The target is a histidine-containing phosphotransfer protein from flowering plants (Mesangiospermae).

Target sequence: MESDRLQKLYIDFASVVFREGFLDNQYTQLQQLQDESEPKFVLQVGTLFLEDSGKLINGLRSILDQQDVDFEKLDACVRKLMGSSASIGARRVKNVCMAFHNSCKKGSKEGCLKCLQQVAQEYLLVKRKLETLFKLETQILAAGGSVPLLSQ

Starting nanobody, numbered sequentially along its chain: QVQLVESGGGLVQPGGSLRLSCAASGIIFSRVIVGWYRQAPGKQRELVARSYTEDRKNYADSVKGRFTISRDNDKSTVYLQMNSLKPEDTAVYYCNIVAIVNEDGPFFRSWGQGTQVTVSS

Modelled complex:
Amino acid sequence: MESDRLQKLYIDFASVVFREGFLDNQYTQLQQLQDESEPKFVLQVGTLFLEDSGKLINGLRSILDQQDVDFEKLDACVRKLMGSSASIGARRVKNVCMAFHNSCKKGSKEGCLKCLQQVAQEYLLVKRKLETLFKLETQILAAGGSVPLLSQ
Amino acid sequence: QVQLVESGGGLVQPGGSLRLSCAASGIIFSRVIVGWYRQAPGKQRELVARSYTEDRKNYADSVKGRFTISRDNDKSTVYLQMNSLKPEDTAVYYCNIVAIVNEDGPFFRSWGQGTQVTVSS
């Protein structure tokens, strides 16, 4: 009963998250790897993504604050964030990283600063969505339920 | 296409040590989640250790403080250092990899064939 209610809240919230493009089908593929022996696998991977992405964004900010911008170092950091975002299904963050990569290749400091602002905004948005998903997943497990496989 | 080969198993006395290795091929060993499972006769396969990152590891309660999971990315190899072995640790040990690849790679889970560990007095 309580797990059924929580599962419905989870599905309803996730449907909005997918519809608005914060997450894509890679998140569902990640869920398919989770089983009874590791019921918090997705939560662990998602938490790693949020922690590493926060550090990467701070690193981008630090590189862009320097008098002479090292665009190769900047691009390496952008590509790490792009890969992590793709792996978790954070589509909007990944898309900004693609534009960021292009600005790095052109050596455009102004373009990179714009992309930095955008990626920071998208990161905070998807972070809020993931934290809500993880809170619901934890509550479902505590109520003796299983986390539903999401579909788009 | 991904192949995992475990080695390092064998017969050891209680209190002894073994180091298991798992060599991976067919994958770039840079963004993988690695783990060890075991299956004793007549029992279900259980997680022994999982490494999400160098700093984020999880161990079964029965092996905490005795077993250590590690990896060498240059050699595409996962290790399980097993100390203070007990008869209860007797099982076939399986390497497990979950790949989280850059940008466009699909997730996949791969298993090895297993290596026997026997702890007997």
């Amino acid at each position: 009963m309580e797990s059924d209610r929580l599962q419905k809240l989870y599905i309803d919230f996730a449907s909005v998250v997918f519809r608005e493009g914060f997450l894509d089908n890679q998140y569902t593929q990640l869920q398919q790897l989770q089983d009874e022996s590791e019921p918090k696998f997705v939560l662990q991977v998602g938490t790693l993504f949020l922690e590493d992405s926060g550090k990467l964004i701070n690193g981008l900010r630090s590189i862009l604050d320097q008098q002479d911008v090292d665009f190769e170092k900047l691009d390496a950091c952008v590509r790490k964030l792009m890969g992590s975002s793709a792996s978790i299904g954070a589509r909007r963050v990944k898309n900004v990283c693609m534009a960021f990569h292009n600005s790095c290749k052109k050596g455009s400091k102004e373009g990179c600063l714009k992309c930095l602002q955008q990626v920071a905004q998208e990161y905070l948005l998807v972070k809020r969505k993931l934290e809500t998903l993880f809170k619901l997943e934890t509550q479902i497990l505590a109520a003796g339920g299983s986390v539903p496989l999401l579909s788009q | 296409q991904v192949q995992l080969v475990e080695s390092g198993g064998g017969l050891v006395q209680p209190g002894g040590s073994l180091r298991l290795s798992c060599a991976a091929s067919g994958i770039i060993f840079s963004r993988v989640i690695v783990g060890w499972y075991r299956q004793a006769p007549g029992k279900q396969r259980e997680l022994v250790a999982r490494s999400y990152t160098e700093d984020r590891k999880n161990y079964a309660d029965s092996v905490k403080g005795r077993f250590t999971i590690s990896r060498d990315n240059d050699k595409s190899t996962v290790y399980l250092q097993m100390n203070s072995l007990k008869p209860e640790d007797t099982a076939v040990y399986y390497c497990n990899i979950v790949a989280i690849v850059n940008e466009d790679g699909p997730f996949f889970r791969s298993w090895g064939q297993g290596t026997q560990v026997t702890v007997s007095s």

Nothing here rests on a binding measurement: every structure and every effect is a prediction.

Our first mutant combines Y52M and V101H. The binder's Tyr52, in CDR2, hydrogen-bonds to the target's Glu38 and rests against Phe41 and Gln44, while Val101, in CDR3, makes a backbone hydrogen bond to the target's Ser87. The mutant is predicted to bind worse, and it finds no reliable pose. Methionine has neither the ring nor the hydroxyl of tyrosine, though the histidine could also be responsible.

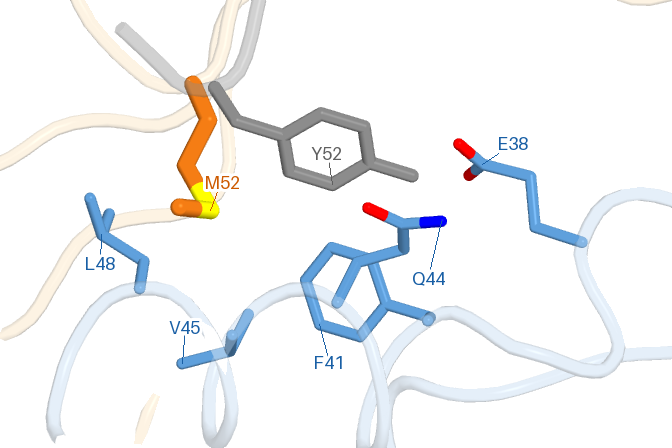
Y52M near the target's Glu38, Phe41 and Gln44, with the old side chain in gray, the new one in orange and target residues in blue. These views use one predicted model apiece and draw its polar contacts as dashes; the discussion ignores those that don't recur across predictions.

Next come I33W, Y52S and R109Y. Ile33, in CDR1, joins Tyr52 against the target's Phe41. Arg109, in CDR3, lies along the target's Leu33, hydrogen-bonds to its backbone and forms a salt bridge with Asp35. The calculation disfavors this trio, leaving its placement uncertain. Tryptophan may crowd Phe41, serine may fall short of Glu38, and tyrosine cannot keep the salt bridge.

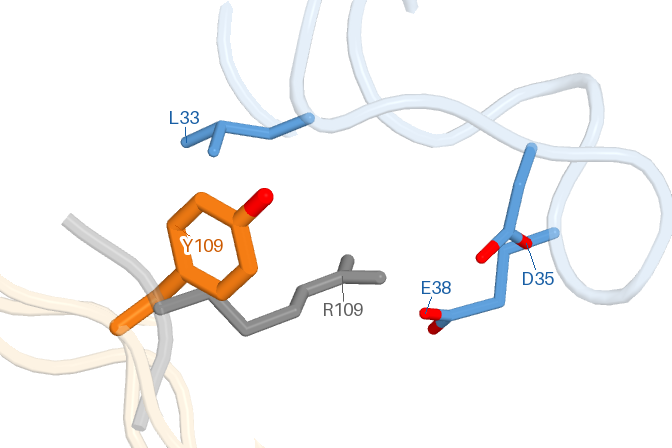
R109Y beside the target's Leu33, Asp35 and Glu38.

Now take T53V alone, at a CDR2 threonine that touches the target's Leu48. It is predicted to weaken binding, and no dependable pose emerges. A methyl in place of a hydroxyl would seem to suit a leucine neighbor, so the contact doesn't explain this result.

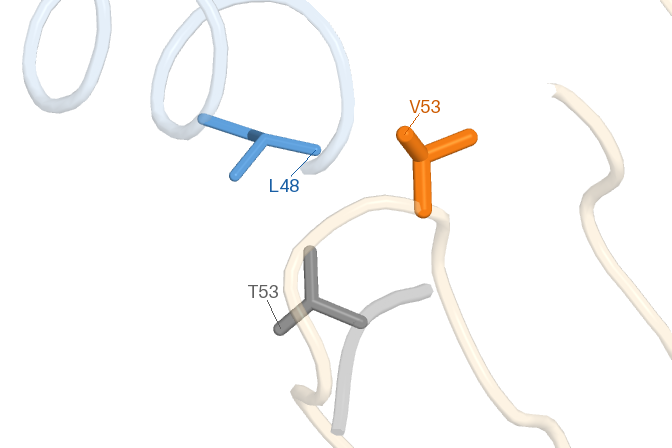
T53V next to the target's Leu48.

Y52L and F107V remove two aromatic rings: the tyrosine at the target's Glu38 and Phe41, and a CDR3 phenylalanine that covers the target's Leu30, Leu33 and Ser87. The pair is predicted to be damaging. We get no trustworthy complex, perhaps because leucine cannot hydrogen-bond to Glu38, or because valine is too short for its patch.

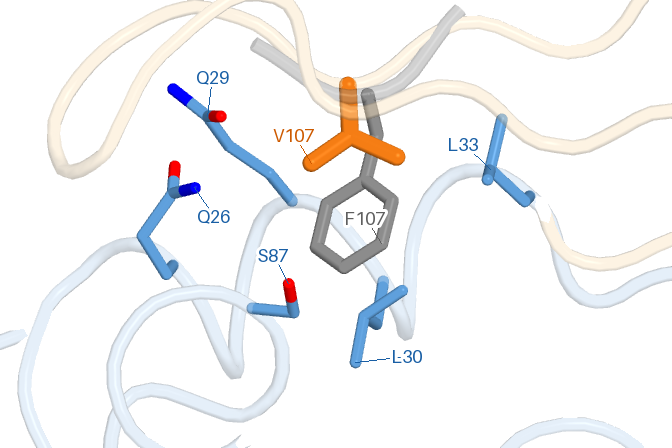
F107V among the target's Leu30, Leu33 and Ser87.

Returning to the starting design, we make V101G and G105T in CDR3. Both old residues hydrogen-bond through their backbones, Val101 to the target's Ser87 and Gly105 to its Gln26. This mutant is predicted to bind better and becomes the current lead. Gly101 keeps the bond to Ser87, whereas Thr105 has no lasting contact. The binder's Arg31 gains a salt bridge to the target's Asp52, although its Tyr37 and Arg109 lose hydrogen bonds. Moving the glycine may let the loop settle more comfortably, but we cannot credit either mutation alone.

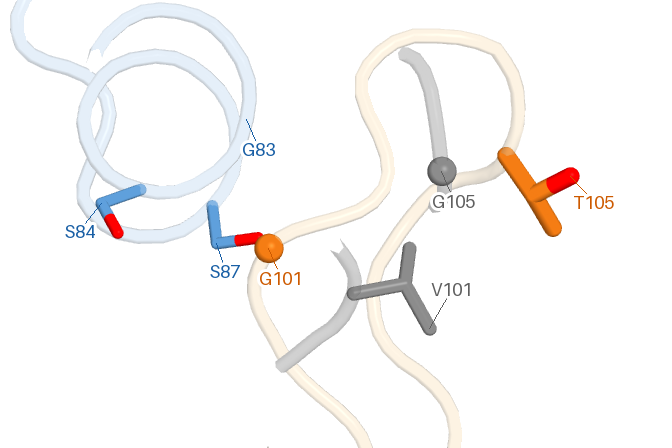
V101G and G105T, with the target's Gly83, Ser84 and Ser87.

Y52F removes just one hydroxyl. In the current lead, that group bonds to the target's Glu38, while the ring lies against Phe41, Gln44 and Val45. Binding is predicted to weaken, and the nanobody can no longer be placed with confidence. Since the ring remains and nothing else is mutated, the hydrogen bond to Glu38 is probably what matters.

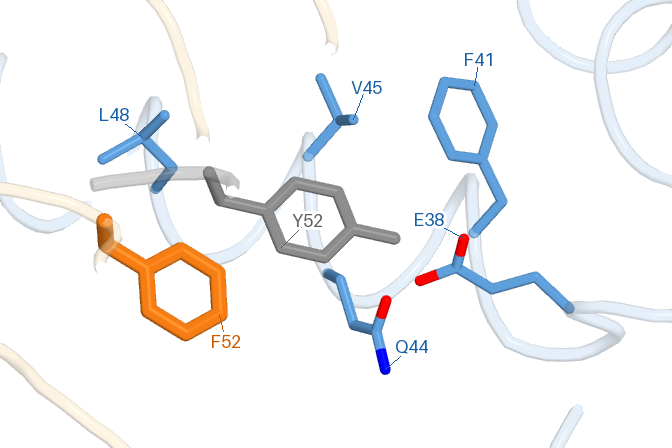
Y52F amid the target's Glu38, Phe41, Gln44 and Val45.

Consider V98I with E103V, both in CDR3. Val98 touches the target's Leu33 and Phe41, and Glu103 leans on its Met82. The pair is predicted to be tolerated, with little change either way, so the current lead stays. Ile98 keeps only the Phe41 contact, Val103 still meets Met82, and the binder's Pro106 adds a backbone hydrogen bond to the target's Ser87. The charge at position 103 appears dispensable.

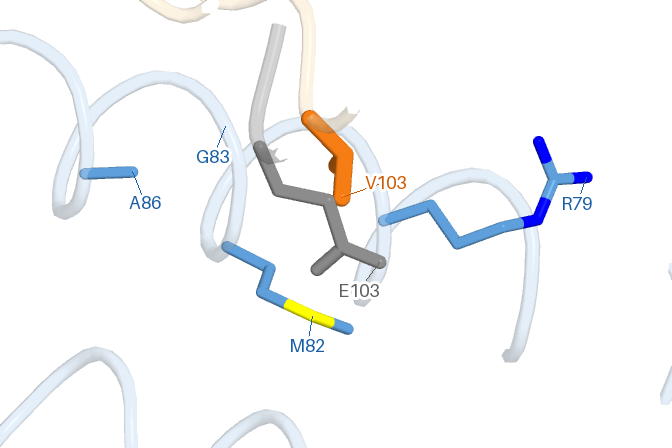
E103V near the target's Arg79, Met82, Gly83 and Ala86.

R31L replaces the CDR1 arginine that pairs with the target's Asp52 and hydrogen-bonds to its Ser84. The calculation disfavors it. Leu31 reaches the target's Leu48, and the binder's Tyr37 regains its bond to the target's Glu38. In this design, those gains apparently fail to repay the loss of the arginine's polar contacts.

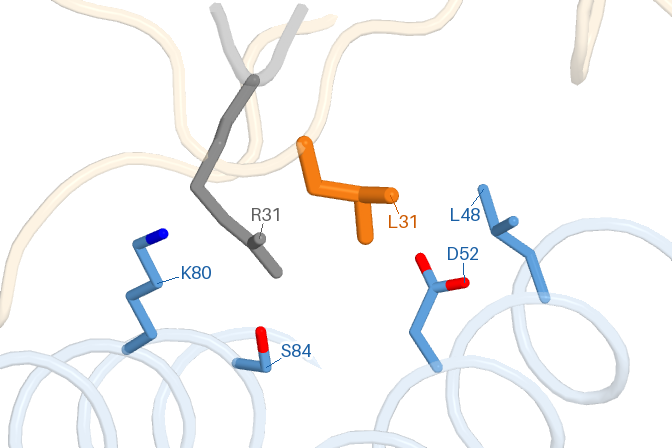
R31L with the target's Leu48, Asp52, Lys80 and Ser84.

The next mutant carries N102G, E103V and F107L, all in CDR3. Asn102 only grazes the target's Gly83 and Ser87, Glu103 rests on Met82, and Phe107 covers Gln29, Leu30 and Leu33. Together they are predicted to strengthen binding greatly, and this becomes the current lead. Leu107 keeps both target leucines, while Gly102 and Val103 make only glancing contact. The binder's Ile33, Tyr37 and Pro106 pick up the target's Leu48, Glu38 and Ala86, respectively. A slimmer, more flexible loop may seat the whole nanobody better, though the individual contributions remain unresolved.

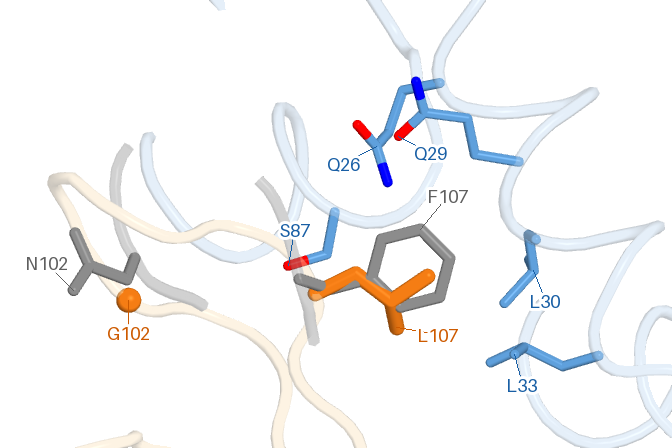
F107L and N102G, with the target's Gln29, Leu30, Leu33 and Ser87.

On that design we try R31Y, Y52R and V98H. Arg31 now contacts the target's Leu48 as well as Asp52, Tyr52 holds the target's Glu38 and Phe41, and Val98 sits against its Leu33 and Phe41. The mutant is predicted to bind far worse, with no convincing pose. Placing two polar side chains beside Phe41 is a plausible cause, as is removing the salt bridge.

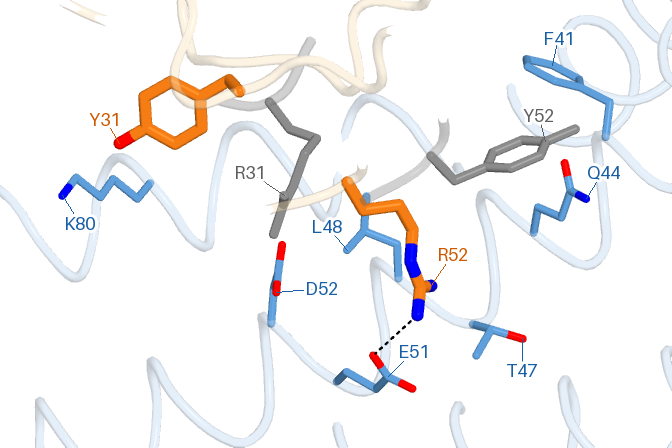
Y52R and R31Y, with the target's Phe41, Gln44, Leu48 and Asp52.

R50N and P106N introduce two asparagines. Arg50, in CDR2, forms a salt bridge with the target's Glu38, and Pro106 touches its Ala86 and Ser87, bonding to the latter through the backbone. These mutations are predicted to be damaging. Asn50 still hydrogen-bonds to Glu38, but Asn106 merely brushes the target's Gln26, and the binder's Arg31 loses its salt bridge. A new one, from framework Arg45 to the target's Asp35, seems too little to offset the lost charge pairs and proline contacts.

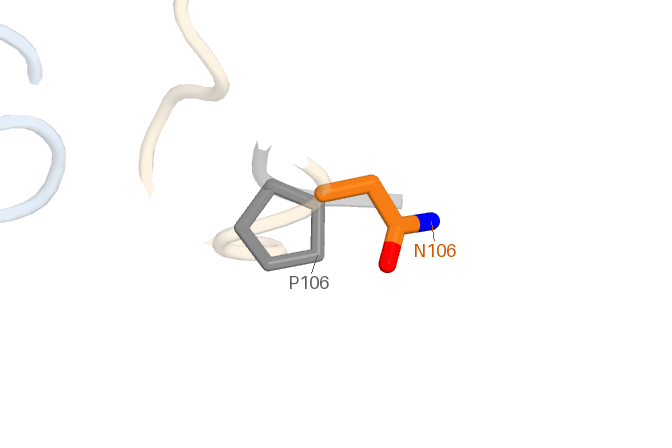
P106N, with no target residue near enough to be drawn.

Then we have R56F with G101L. Arg56, in CDR2, pairs with the target's Glu51, and Gly101 supplies the backbone bond to its Ser87. The calculation strongly disfavors this mutant. The pose shifts: Phe56 hardly reaches the target's Leu48, Leu101 lies against that same leucine, and the binder's Pro106 loses contacts with the target's Ala86 and Ser87. Either the missing charge or the added bulk in CDR3 could be moving the nanobody.

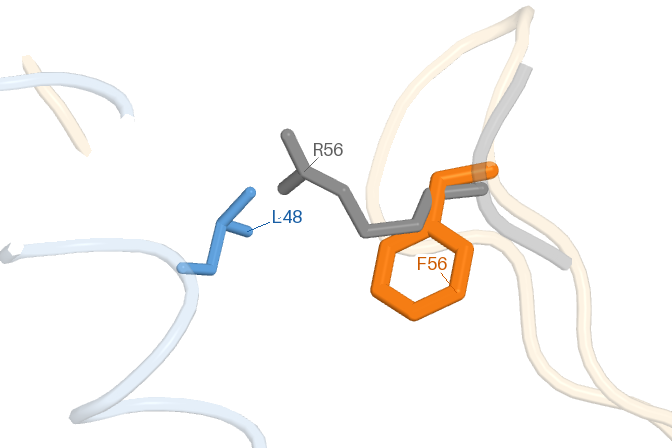
R56F near the target's Leu48.

R31M, Y52R and P106I alter all three CDRs, at residues that engage the target's Asp52, Glu38 and Ser87, respectively. Binding is predicted to weaken sharply, and the model settles on no clear arrangement. Arginine could in principle pair with Glu38, but it may be a poor substitute for a ring against Phe41. The other two mutations keep us from being sure.

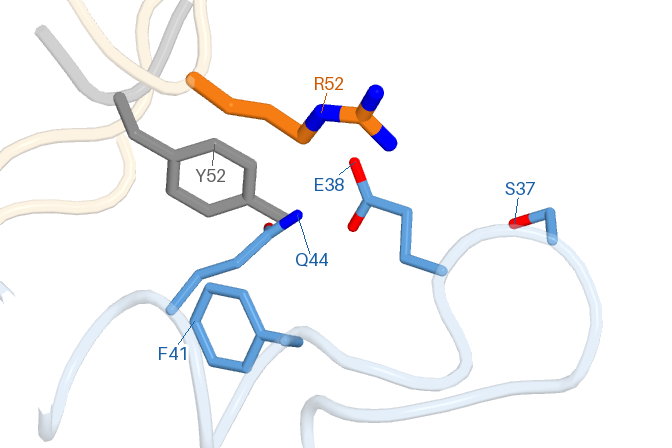
Y52R with the target's Ser37, Glu38, Phe41 and Gln44.

I100L swaps one isomer for another at a CDR3 position that touches the target's Ser87. It is predicted to be advantageous, and we carry it forward as the current lead. Leu100 reaches the target's Val45. The binder's Ile33 moves from the target's Leu48 to Phe41, and framework Leu47 gains a backbone bond to the target's Ser37, although Pro106 gives up contacts. Leucine branches farther from the backbone, which probably fits this hydrophobic surface better.

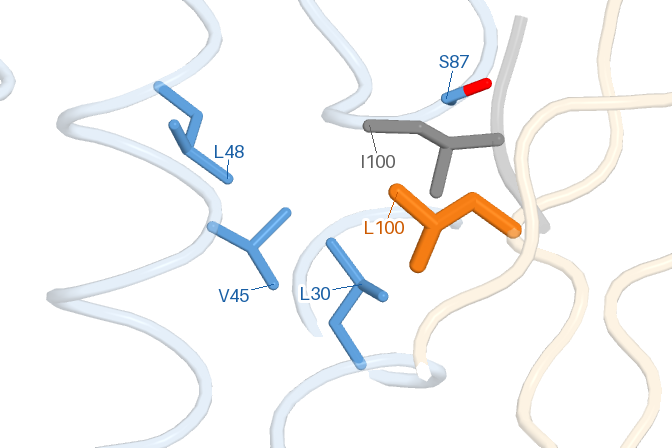
I100L among the target's Leu30, Val45, Leu48 and Ser87.

Next we pair Y52H with L107Y. Tyr52 now spans the target's Glu38, Phe41, Gln44, Val45 and Leu48, while Leu107 meets its Gln29, Leu30 and Leu33. This mutant is predicted to bind much worse and lacks a credible pose. Histidine may be too short to reach Glu38, and tyrosine may be too large or polar for the leucine patch.

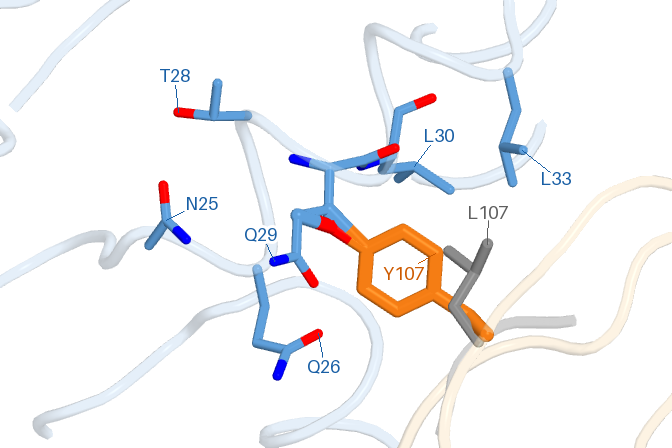
L107Y beside the target's Gln26, Gln29, Leu30 and Leu33.

Now come F29I, R31N and R109Q. In the current lead, neither Phe29 nor Arg31, both in CDR1, holds a persistent contact, while Arg109 rests on the target's Leu33 and bonds to its backbone. The calculation favors this mutant, which takes over as the current lead. Ile29 and Asn31 make no stable contact either, and Gln109 only skims Leu33, so the contacts don't account for the gain. Arg31 may be replaceable here because its salt bridge has already gone.

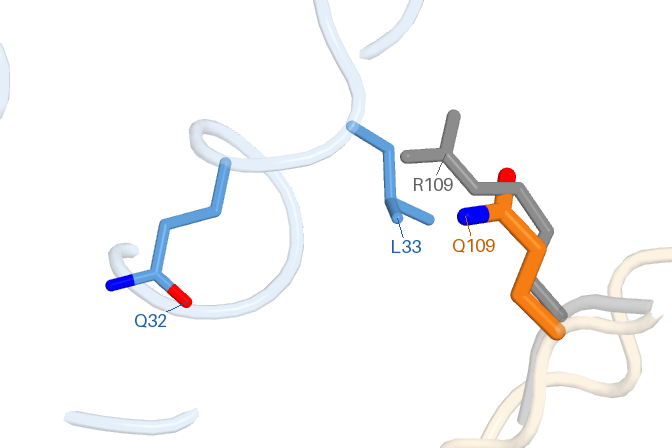
R109Q near the target's Gln32 and Leu33.

I33V, Y52A and T53A each shorten a side chain. Ile33 and Tyr52 share the target's Phe41, the tyrosine also bonds to Glu38, and Thr53 touches the target's Leu48. The combination is predicted to be severely damaging. No reliable pose remains, plausibly because so much contact surface disappears along with the hydroxyl of Tyr52.

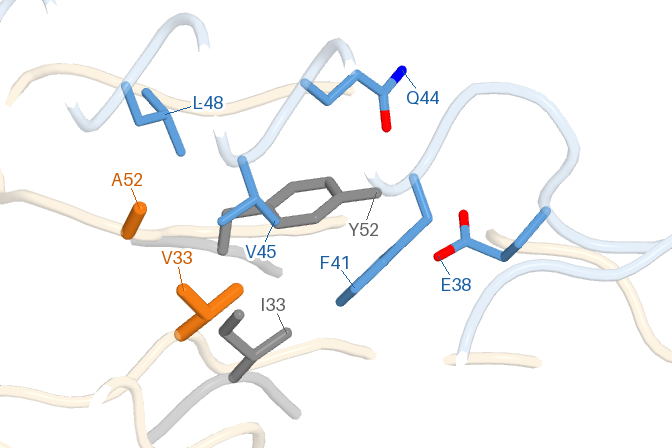
Y52A and I33V, with the target's Glu38, Phe41, Val45 and Leu48.

With Y52R and G101F, we replace the tyrosine at the target's Glu38 and Phe41 and the glycine at its Ser87. The result is predicted to bind far worse, and its position on the target is unresolved. Arginine presumably cannot reproduce the tyrosine's fit, and phenylalanine may obstruct the loop's approach to Ser87.

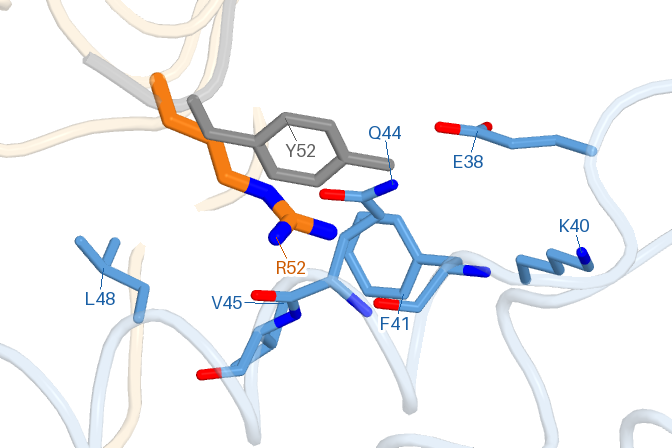
Y52R with the target's Glu38, Lys40, Phe41 and Gln44.

The best design overall therefore carries F29I, R31N, I100L, V101G, N102G, E103V, G105T, F107L and R109Q. It is predicted to bind far better than the starting nanobody, with a confidently modelled interface.

Final sequence: QVQLVESGGGLVQPGGSLRLSCAASGIIISNVIVGWYRQAPGKQRELVARSYTEDRKNYADSVKGRFTISRDNDKSTVYLQMNSLKPEDTAVYYCNIVALGGVDTPLFQSWGQGTQVTVSS

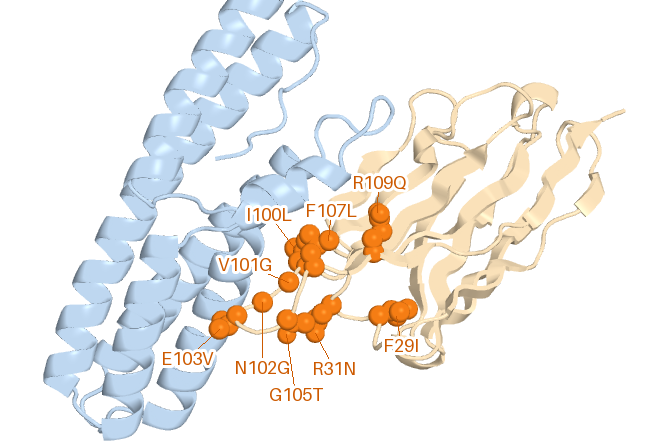
The final complex, with the target in pale blue, the binder in pale orange and side chains that differ from the start as orange spheres.

So what does this target want? The predictions favor several partners for its Glu38: the binder's Tyr37, Arg50 and especially Tyr52, whose ring also lies against the target's Phe41, Gln44 and Val45. Every mutant lacking that tyrosine is disfavored, even when only the hydroxyl is removed. Nearby, the favored design keeps Arg56 for the target's Glu51 and Gln44, Thr53 against its Leu48, and framework Leu47 at its Ser37.

For the hydrophobic surface, the predictions favor medium-sized aliphatic side chains: the binder's Ile33 and Val98 on the target's Phe41, Leu100 on Val45, Val103 on Met82, and Leu107 on Leu30 and Leu33. They also favor a CDR3 with glycines at 101 and 102, the first offering its backbone to the target's Ser87.

The calculations argue against replacing Tyr52 or putting valine at 53. Less firmly, since these mutations come only in combination, they also argue against bulky residues at 101 and against giving up the arginines that face the target's Glu38 and Glu51.